Editing a nanobody against a Clostridium LexA family regulator

Our target was a LexA family transcriptional regulator from Clostridium, with this sequence: MLTIKQKKVLDIINEYIEKNKISPTIREIQELVGLKSTSTIHEYIKRLEKKGYISRIDASPRSIKVEKRD

Our starting binder was this nanobody, numbered sequentially along the chain rather than by an antibody scheme: EVQLVESGGGLVQPGGSLRLSCAASGFTISDYRMSWVRQAPGKGLEWIGRISLIGTAHYNPSLKSLVTISRDNSKNTLYLQMNSLRAEDTATYYCARVNLYADISYGYGLHGLDYWGQGTTVTVSS

Modelled complex:
């Protein structure tokens, strides 16, 4: 089970993709979540990827893919 | 303590407009999806719509042309704008919070609402 903050990040990514038909950048996720730093978003992305909720291509912008929802 | 308090109800003439407010406390409104629901006297609950985490609204198709859902995150407040009101829109209007873990991917309207306001009554009468 995801933490509240991890769940919010996953849900925002999914909603962004549904609305815009493209993956959000890390900066766009940061702005939507309301955090000061992209480093925190990077940590959420790593944890979501480790748990199998998303996948991404290193160094590729807009490559996040949602694999499953919580 | 999570609380939702609706306001802005009252008597309005047919064809009129009204904006309802839902003040949230005990949580940050932008952390949750939020819904509006109504109940006409002697009728069941009717889902009006939901606002997503990123601010996109989704509506009951039968009400889509009459309502607009918005929020103001700086005021921690959800809004329902209603236009062209008719006698059939007489109801108690509720705001409700969508449970964080509810599955809404297939359009669940009334499911997964964990906290409800007390309601505000709208009467449409000439």
């Amino acid at each position: 089970m995801l933490t509240i903050k991890q769940k919010k990040v996953l849900d925002i990514i999914n909603e962004y993709i549904e609305k815009n038909k493209i993956s959000p950048t890390i900066r766009e996720i940061q702005e939507l979540v309301g955090l000061k730093s992209t480093s925190t978003i990077h940590e959420y992305i790593k944890r979501l990827e480790k748990k199998g909720y998303i996948s991404r291509i290193d160094a590729s912008p807009r490559s996040i893919k949602v694999e499953k929802r919580d | 303590e999570v609380q939702l308090v609706e306001s802005g109800g009252g008597l309005v003439q047919p064809g009129g407009s009204l904006r309802l407010s839902c003040a949230a406390s005990g949580f940050t409104i932008s952390d949750y999806r939020m819904s509006w629901v109504r109940q006409a006297p002697g009728k069941g609950l009717e889902w009006i719509g939901r606002i997503s985490l990123i601010g996109t609204a989704h509506y009951n198709p039968s009400l889509k042309s009459l309502v607009t859902i918005s929020r103001d995150n700086s005021k921690n407040t959800l809004y329902l704008q209603m236009n062209s009101l008719r006698a059939e829109d007489t109801a108690t209007y509720y705001c409700a919070r969508v449970n964080l873990y509810a599955d809404i991917s297939y359009g669940y309207g009334l499911h997964g609402l964990d906290y409800w306001g007390q309601g505000t009554t709208v009467t449409v009468s000439s």

Every structure and every change in binding here was predicted by computation, and none was measured.

The first round made the edits L53V and S105Q in the binder, and the variant ranked lower than the starting design. Let's begin with L53, in the CDR2 loop. It had rested against D11, I12 and E15 on a helix of the target, with a backbone hydrogen bond to E15. S105, over in CDR3, had made no lasting contact. The variant could not be placed reliably on the target, so we have no new contacts to compare. Valine is shorter than leucine and branches closer to the backbone, and it may have covered the helix less well, although we can't separate its effect from that of the glutamine. The starting design remained the parent sequence, meaning the best so far and the one on which the next edits were made.

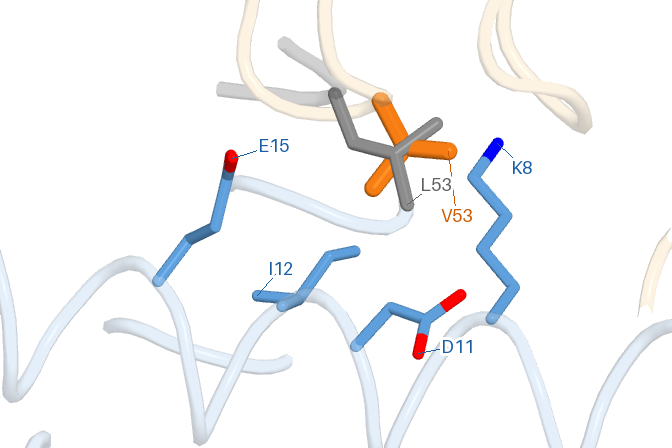
Here is L53V beside target residues K8, D11, I12 and E15, with the old side chain in gray, the new one in orange and the target's residues in blue. Dashes in these pictures mark polar contacts in a single prediction; only those that persist from model to model count as bonds in the text.

Round two put two arginines into CDR2, S52R and I54R, and this pair ranked far lower than the parent sequence. The binder's S52 had formed a hydrogen bond to the target's E15, while I54 had nestled among the target's I12, E15, K19 and L32. You might expect arginine to pair well with a nearby glutamate, but no dependable binding arrangement emerged. One plausible reading is that position 54 faced a largely greasy patch with a lysine at its edge, an awkward home for a long, positively charged side chain. Either edit could have contributed, and neither was kept.

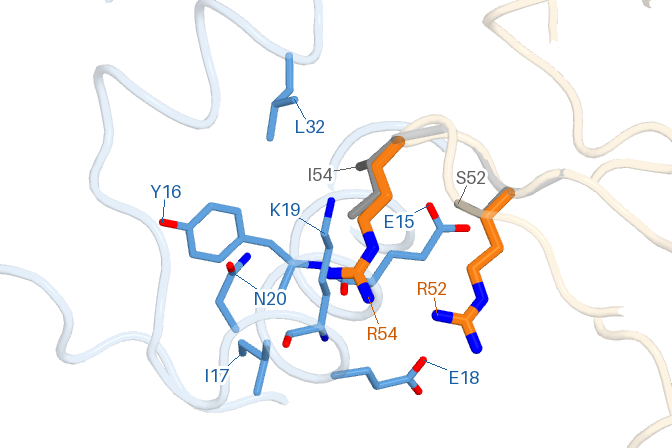
S52R and I54R are laid onto the earlier design's pose, near target residues including E15, Y16, K19 and L32.

In round three, L53H together with I54R also ranked far lower. In the parent sequence, the binder's L53 and I54 had both touched the target's I12, and each had made a backbone hydrogen bond to E15. The edits exchanged these neighboring hydrocarbon side chains for a polar ring and a charge, and the prediction left the binder's position uncertain. Losing the nonpolar cover over I12 is a reasonable explanation, though I54R again came with a second edit, so we can't apportion the loss.

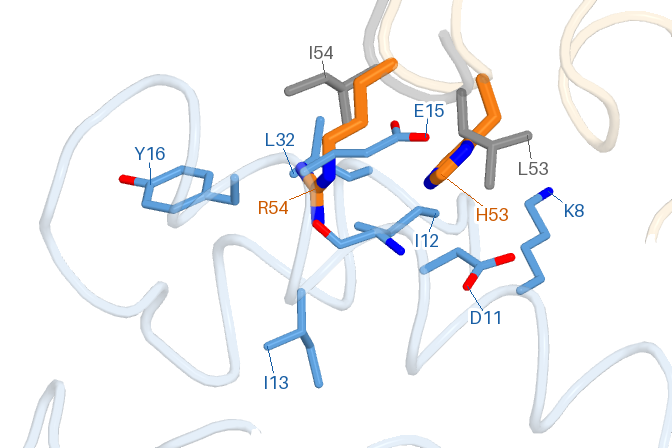
L53H and I54R are overlaid on the earlier design's pose, with target residues including D11, I12, E15 and L32.

Round four turned to CDR3 with the single edit Y101W, which ranked higher. The tyrosine had lain against the target's M1 and K7 and formed a hydrogen bond to the backbone of L2. Tryptophan kept the contact with K7 and gave up the others. Notice that a design could lose a hydrogen bond and still improve in predicted binding. Perhaps the broader indole ring made a better surface for the hydrocarbon stretch of the lysine, but the contacts alone don't account for the gain. Y101W became part of the parent sequence.

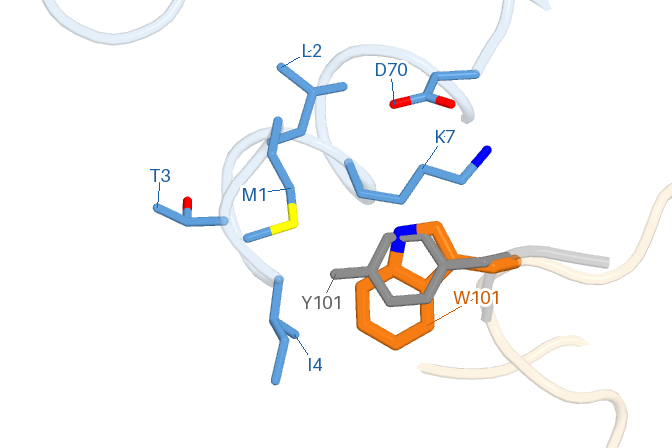
Y101W appears with target residues M1, L2, T3, I4, K7 and D70.

Round five tried L53Y on that new parent sequence, and the result ranked far lower. This time position 53 changed alone, so we can assign the loss to it. Leucine had fitted against the target's D11, I12 and E15, whereas with tyrosine there was no trustworthy placement of the binder. A larger aromatic ring had just helped at position 101, but here a rigid ring probably found too little room against the helix. Leucine stayed.

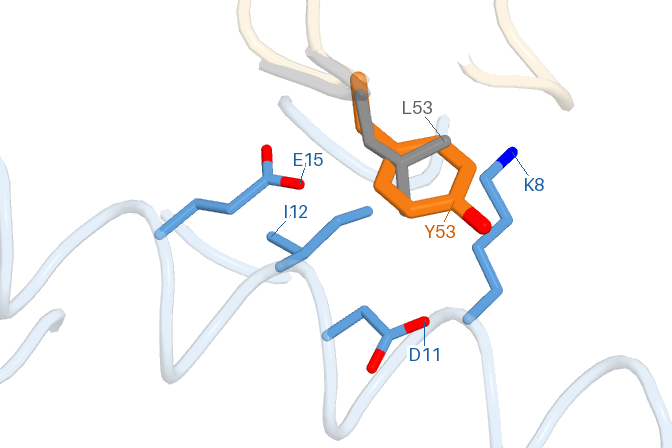
This view shows L53Y with K8, D11, I12 and E15 of the target.

The sixth round combined S52M in CDR2 with Y106S in CDR3, and together they ranked higher than the parent sequence. By this stage the binder's S52 was simply touching the target's E15, and methionine did the same. Position 106 had no persistent contact as either tyrosine or serine. Elsewhere, the binder's T56 came to rest against the target's K19. The longer, flexible methionine may have covered the glutamate's carbon chain better, or the removal of a bulky tyrosine may have let the loops settle differently. Since neither edit was tested alone, the credit goes to the pair, and both were carried forward.

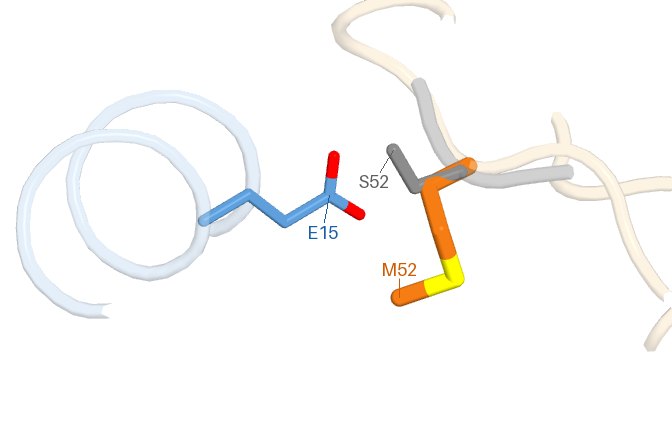
S52M is drawn next to the target's E15.

With L53W, in round seven, the design ranked far lower and was set aside. Where leucine had met the target's D11, I12 and E15, tryptophan gave no credible complex to inspect. Put that beside the tyrosine result and the earlier variants containing valine and histidine, and you can infer a site that was particular about shape. Leucine seems to have offered enough reach to meet the helix without the width of a ring.

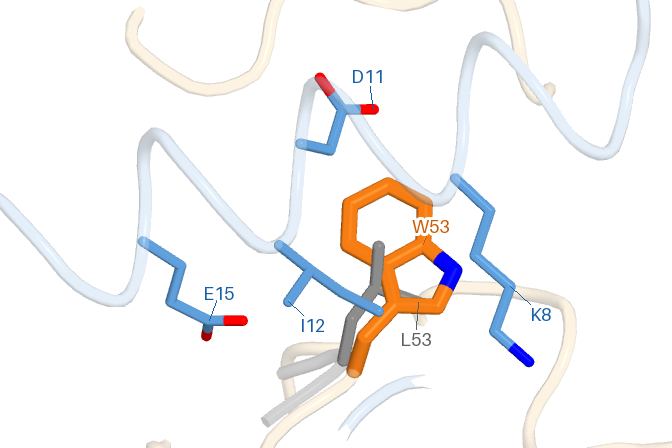
Target residues K8, D11, I12 and E15 accompany L53W in this close-up.

Round eight made the edit I54L, and it ranked lower. These side chains have the same atoms and differ in where they branch. Leucine preserved the contacts with the target's I12, E15 and L32, along with the backbone hydrogen bond to E15, but touched Y16 in place of K19. The effects also spread. The binder's G55 and T56 gained backbone hydrogen bonds to E15, while R33, in CDR1, lost its packing against D11 and its salt bridges to D11 and E15, and came near the target's positively charged K7. It seems likely that the new hydrogen bonds did not make up for the disrupted charge pairing. The parent sequence kept its isoleucine.

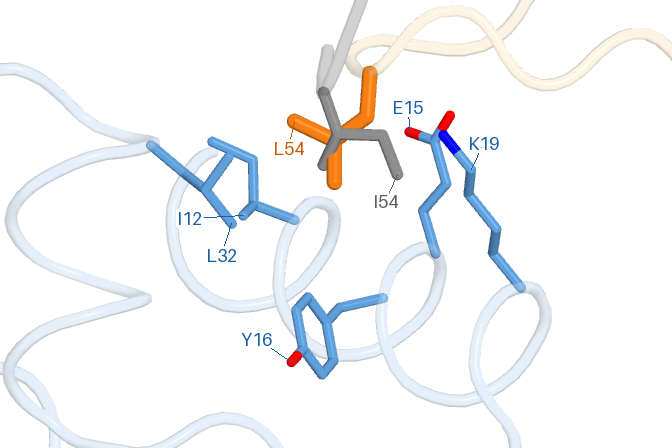
I54L is shown among target residues I12, E15, Y16, K19 and L32.

In round nine came L100P, in CDR3, and the variant ranked higher. Leucine had leaned on the target's I4 and K7. Proline still touched I4, and the contact with K7 became a backbone hydrogen bond. Because proline's ring restricts the backbone, it may have held the loop in a shape suited to that bond. Proline has no amide hydrogen to donate, so its carbonyl would be the accepting group. The binder's R33 also drew close to the like charge of K7, as in the previous round, but this time its salt bridges survived. L100P joined the parent sequence.

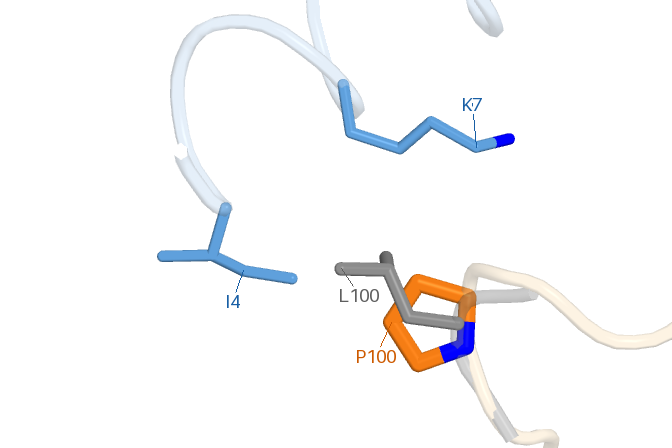
Here L100P sits alongside the target's I4 and K7.

Round ten introduced T56D in CDR2, which ranked about the same as the parent sequence. Threonine had touched the target's K19, and aspartate retained that contact while adding a salt bridge to it. Why would a new pair of opposite charges bring no predicted benefit? Charged groups have to shed some water to pair up, and that cost may have cancelled the attraction. The edit was not adopted.

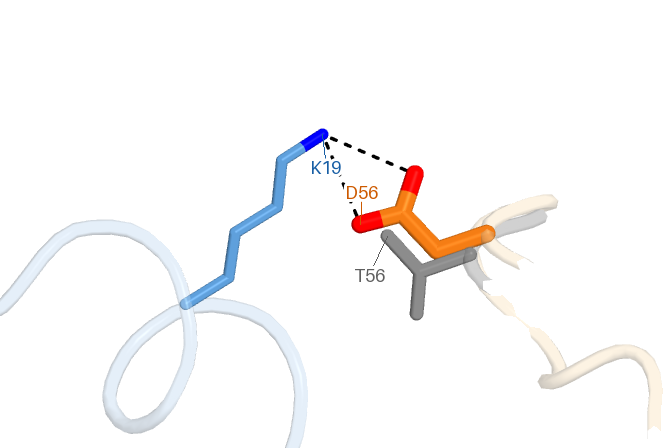
T56D is pictured with K19 of the target.

Next door, round eleven's A57V left the ranking essentially unchanged. Neither alanine nor valine at this CDR2 position stayed in contact with the target, so the added hydrocarbon presumably had nothing on the target to bury itself against. Belonging to a binding loop did not by itself put a residue in the interface. The parent sequence retained A57.

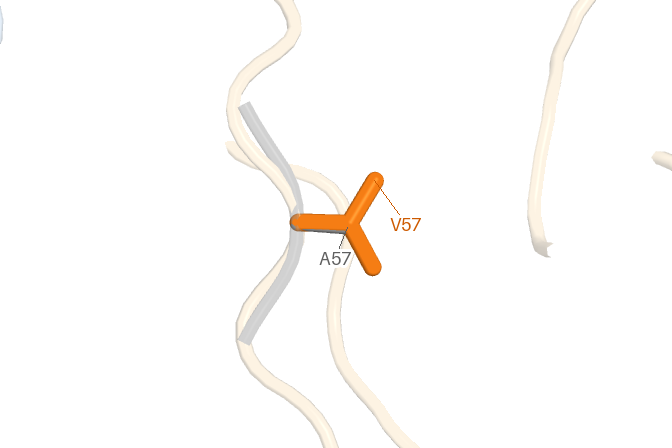
A57V is shown with no target residue near enough to draw.

Round twelve moved to CDR1 with D31T, and the design ranked about level with the parent sequence. The aspartate had formed salt bridges with the target's K5 and K8 and had also pressed against K8. Threonine made a backbone hydrogen bond to K8 instead. Around it, the binder's Y32 picked up a contact with K8, and L53 lost its own. Either these changes balanced out, or the salt bridges had contributed less than their appearance suggested. With no gain, D31 stayed in place.

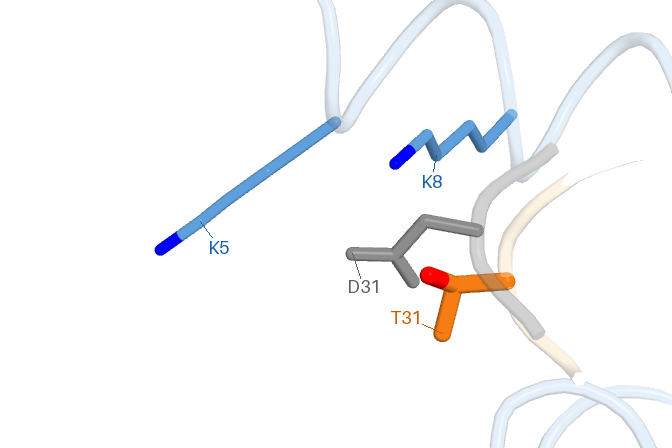
This close-up places D31T beside target residues K5 and K8.

For round thirteen the edit was T28A, also in CDR1, and it ranked neither appreciably higher nor lower. The position made no consistent contact with the target before or after. Trimming away threonine's hydroxyl and methyl groups apparently removed nothing that the modelled interface depended on, and the parent sequence was left as it was.

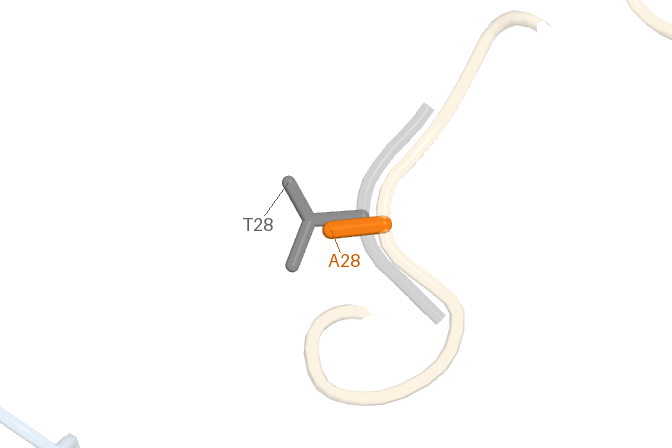
T28A appears on its own, with the target too distant to be drawn.

Round fourteen paired R33N in CDR1 with T56E in CDR2, and that combination ranked far lower. The binder's R33 had lain against the target's D11 and formed salt bridges to both D11 and E15, while T56 had touched K19. After the edits, the prediction could not settle on how the proteins met. Asparagine is short and neutral, so it could hardly replace arginine between two acidic residues. Since a negative charge had been tolerated at position 56, R33N is the likelier cause, but glutamate is longer than aspartate and this remains an inference. Both edits were dropped.

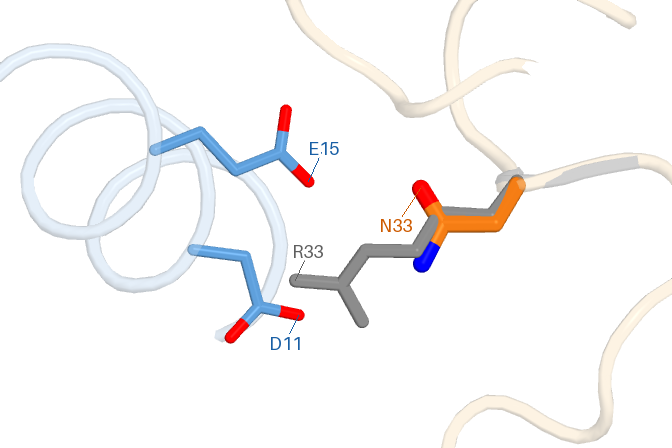
R33N is laid onto the earlier design's pose, next to the target's D11 and E15.

I54Y, in round fifteen, ranked far lower than the parent sequence. Isoleucine had occupied the patch formed by the target's I12, E15, K19 and L32. With tyrosine, the binder shifted on the target. The new ring lay against R27, Q30 and E31, with a hydrogen bond to Q30 and a backbone hydrogen bond to E31, and the binder's P100 lost its contact with I4. Those new interactions might sound attractive, but they came in place of the original fit. The ring was probably too large for the site that isoleucine had filled, and the edit was discarded.

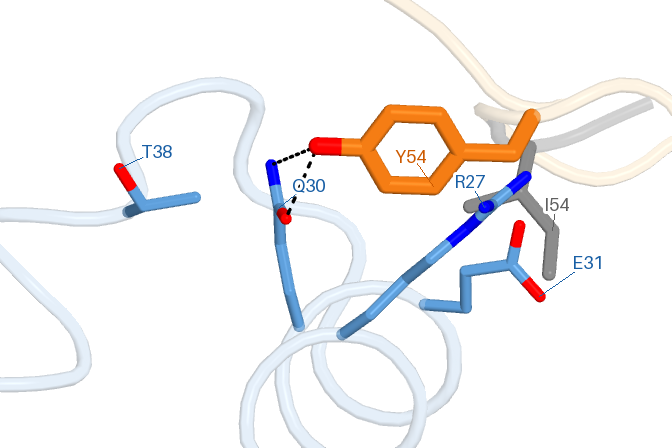
I54Y is shown with the old binder laid onto the new pose, near target residues R27, Q30, E31 and T38.

Round sixteen tested D31Y, and it ranked roughly even with the parent sequence. The aspartate's salt bridges to the target's K5 and K8 gave way to tyrosine packing against I4, K5 and K8. The binder's S30 gained a backbone hydrogen bond to K8, and R33 no longer sat close to K7. Lysine offers both a charged tip and a hydrocarbon stem, which may help explain why aspartate, threonine and tyrosine could each engage this surface in a different way with similar results. The edit was not carried forward.

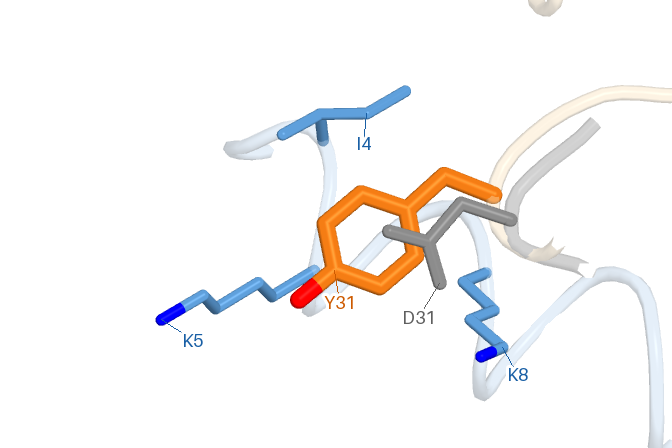
D31Y is seen with I4, K5 and K8 of the target.

That left the design from round nine as the best overall. It carried S52M, L100P, Y101W and Y106S, ranked far higher than the starting nanobody, and had a confidently predicted interface. Here is its sequence: EVQLVESGGGLVQPGGSLRLSCAASGFTISDYRMSWVRQAPGKGLEWIGRIMLIGTAHYNPSLKSLVTISRDNSKNTLYLQMNSLRAEDTATYYCARVNPWADISSGYGLHGLDYWGQGTTVTVSS

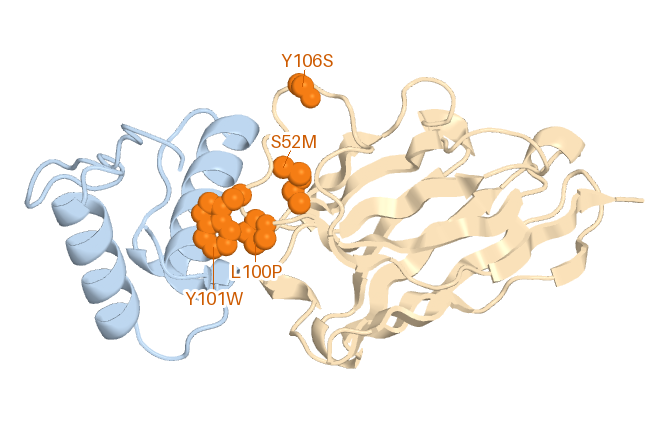
The whole final complex has the target in pale blue and the binder in pale orange, with the side chains that differ from the start as orange spheres.

So what did this target want from a binder? The predictions favored closely fitting aliphatic side chains in CDR2, with L53 against the target's K8, D11, I12 and E15, and I54 against I12, E15, K19 and L32. Beside them, the best designs kept a long, positive side chain, R33, paired with the target's D11 and E15. In CDR3, the predictions preferred a rigid proline at 100 and a broad tryptophan at 101, facing the target's I4 and K7. Methionine at 52, against E15, and serine at 106 were favored as a pair.

Binder positions 31 and 56 accepted other ways of meeting the target's lysines without predicted gain, and the edits at 28 and 57, away from the contact surface, made little difference. What the predictions argued against was an aromatic ring at 53 or 54, even a change of branching at 54, and the combinations that shortened L53, put arginine at 54 or took it away from 33.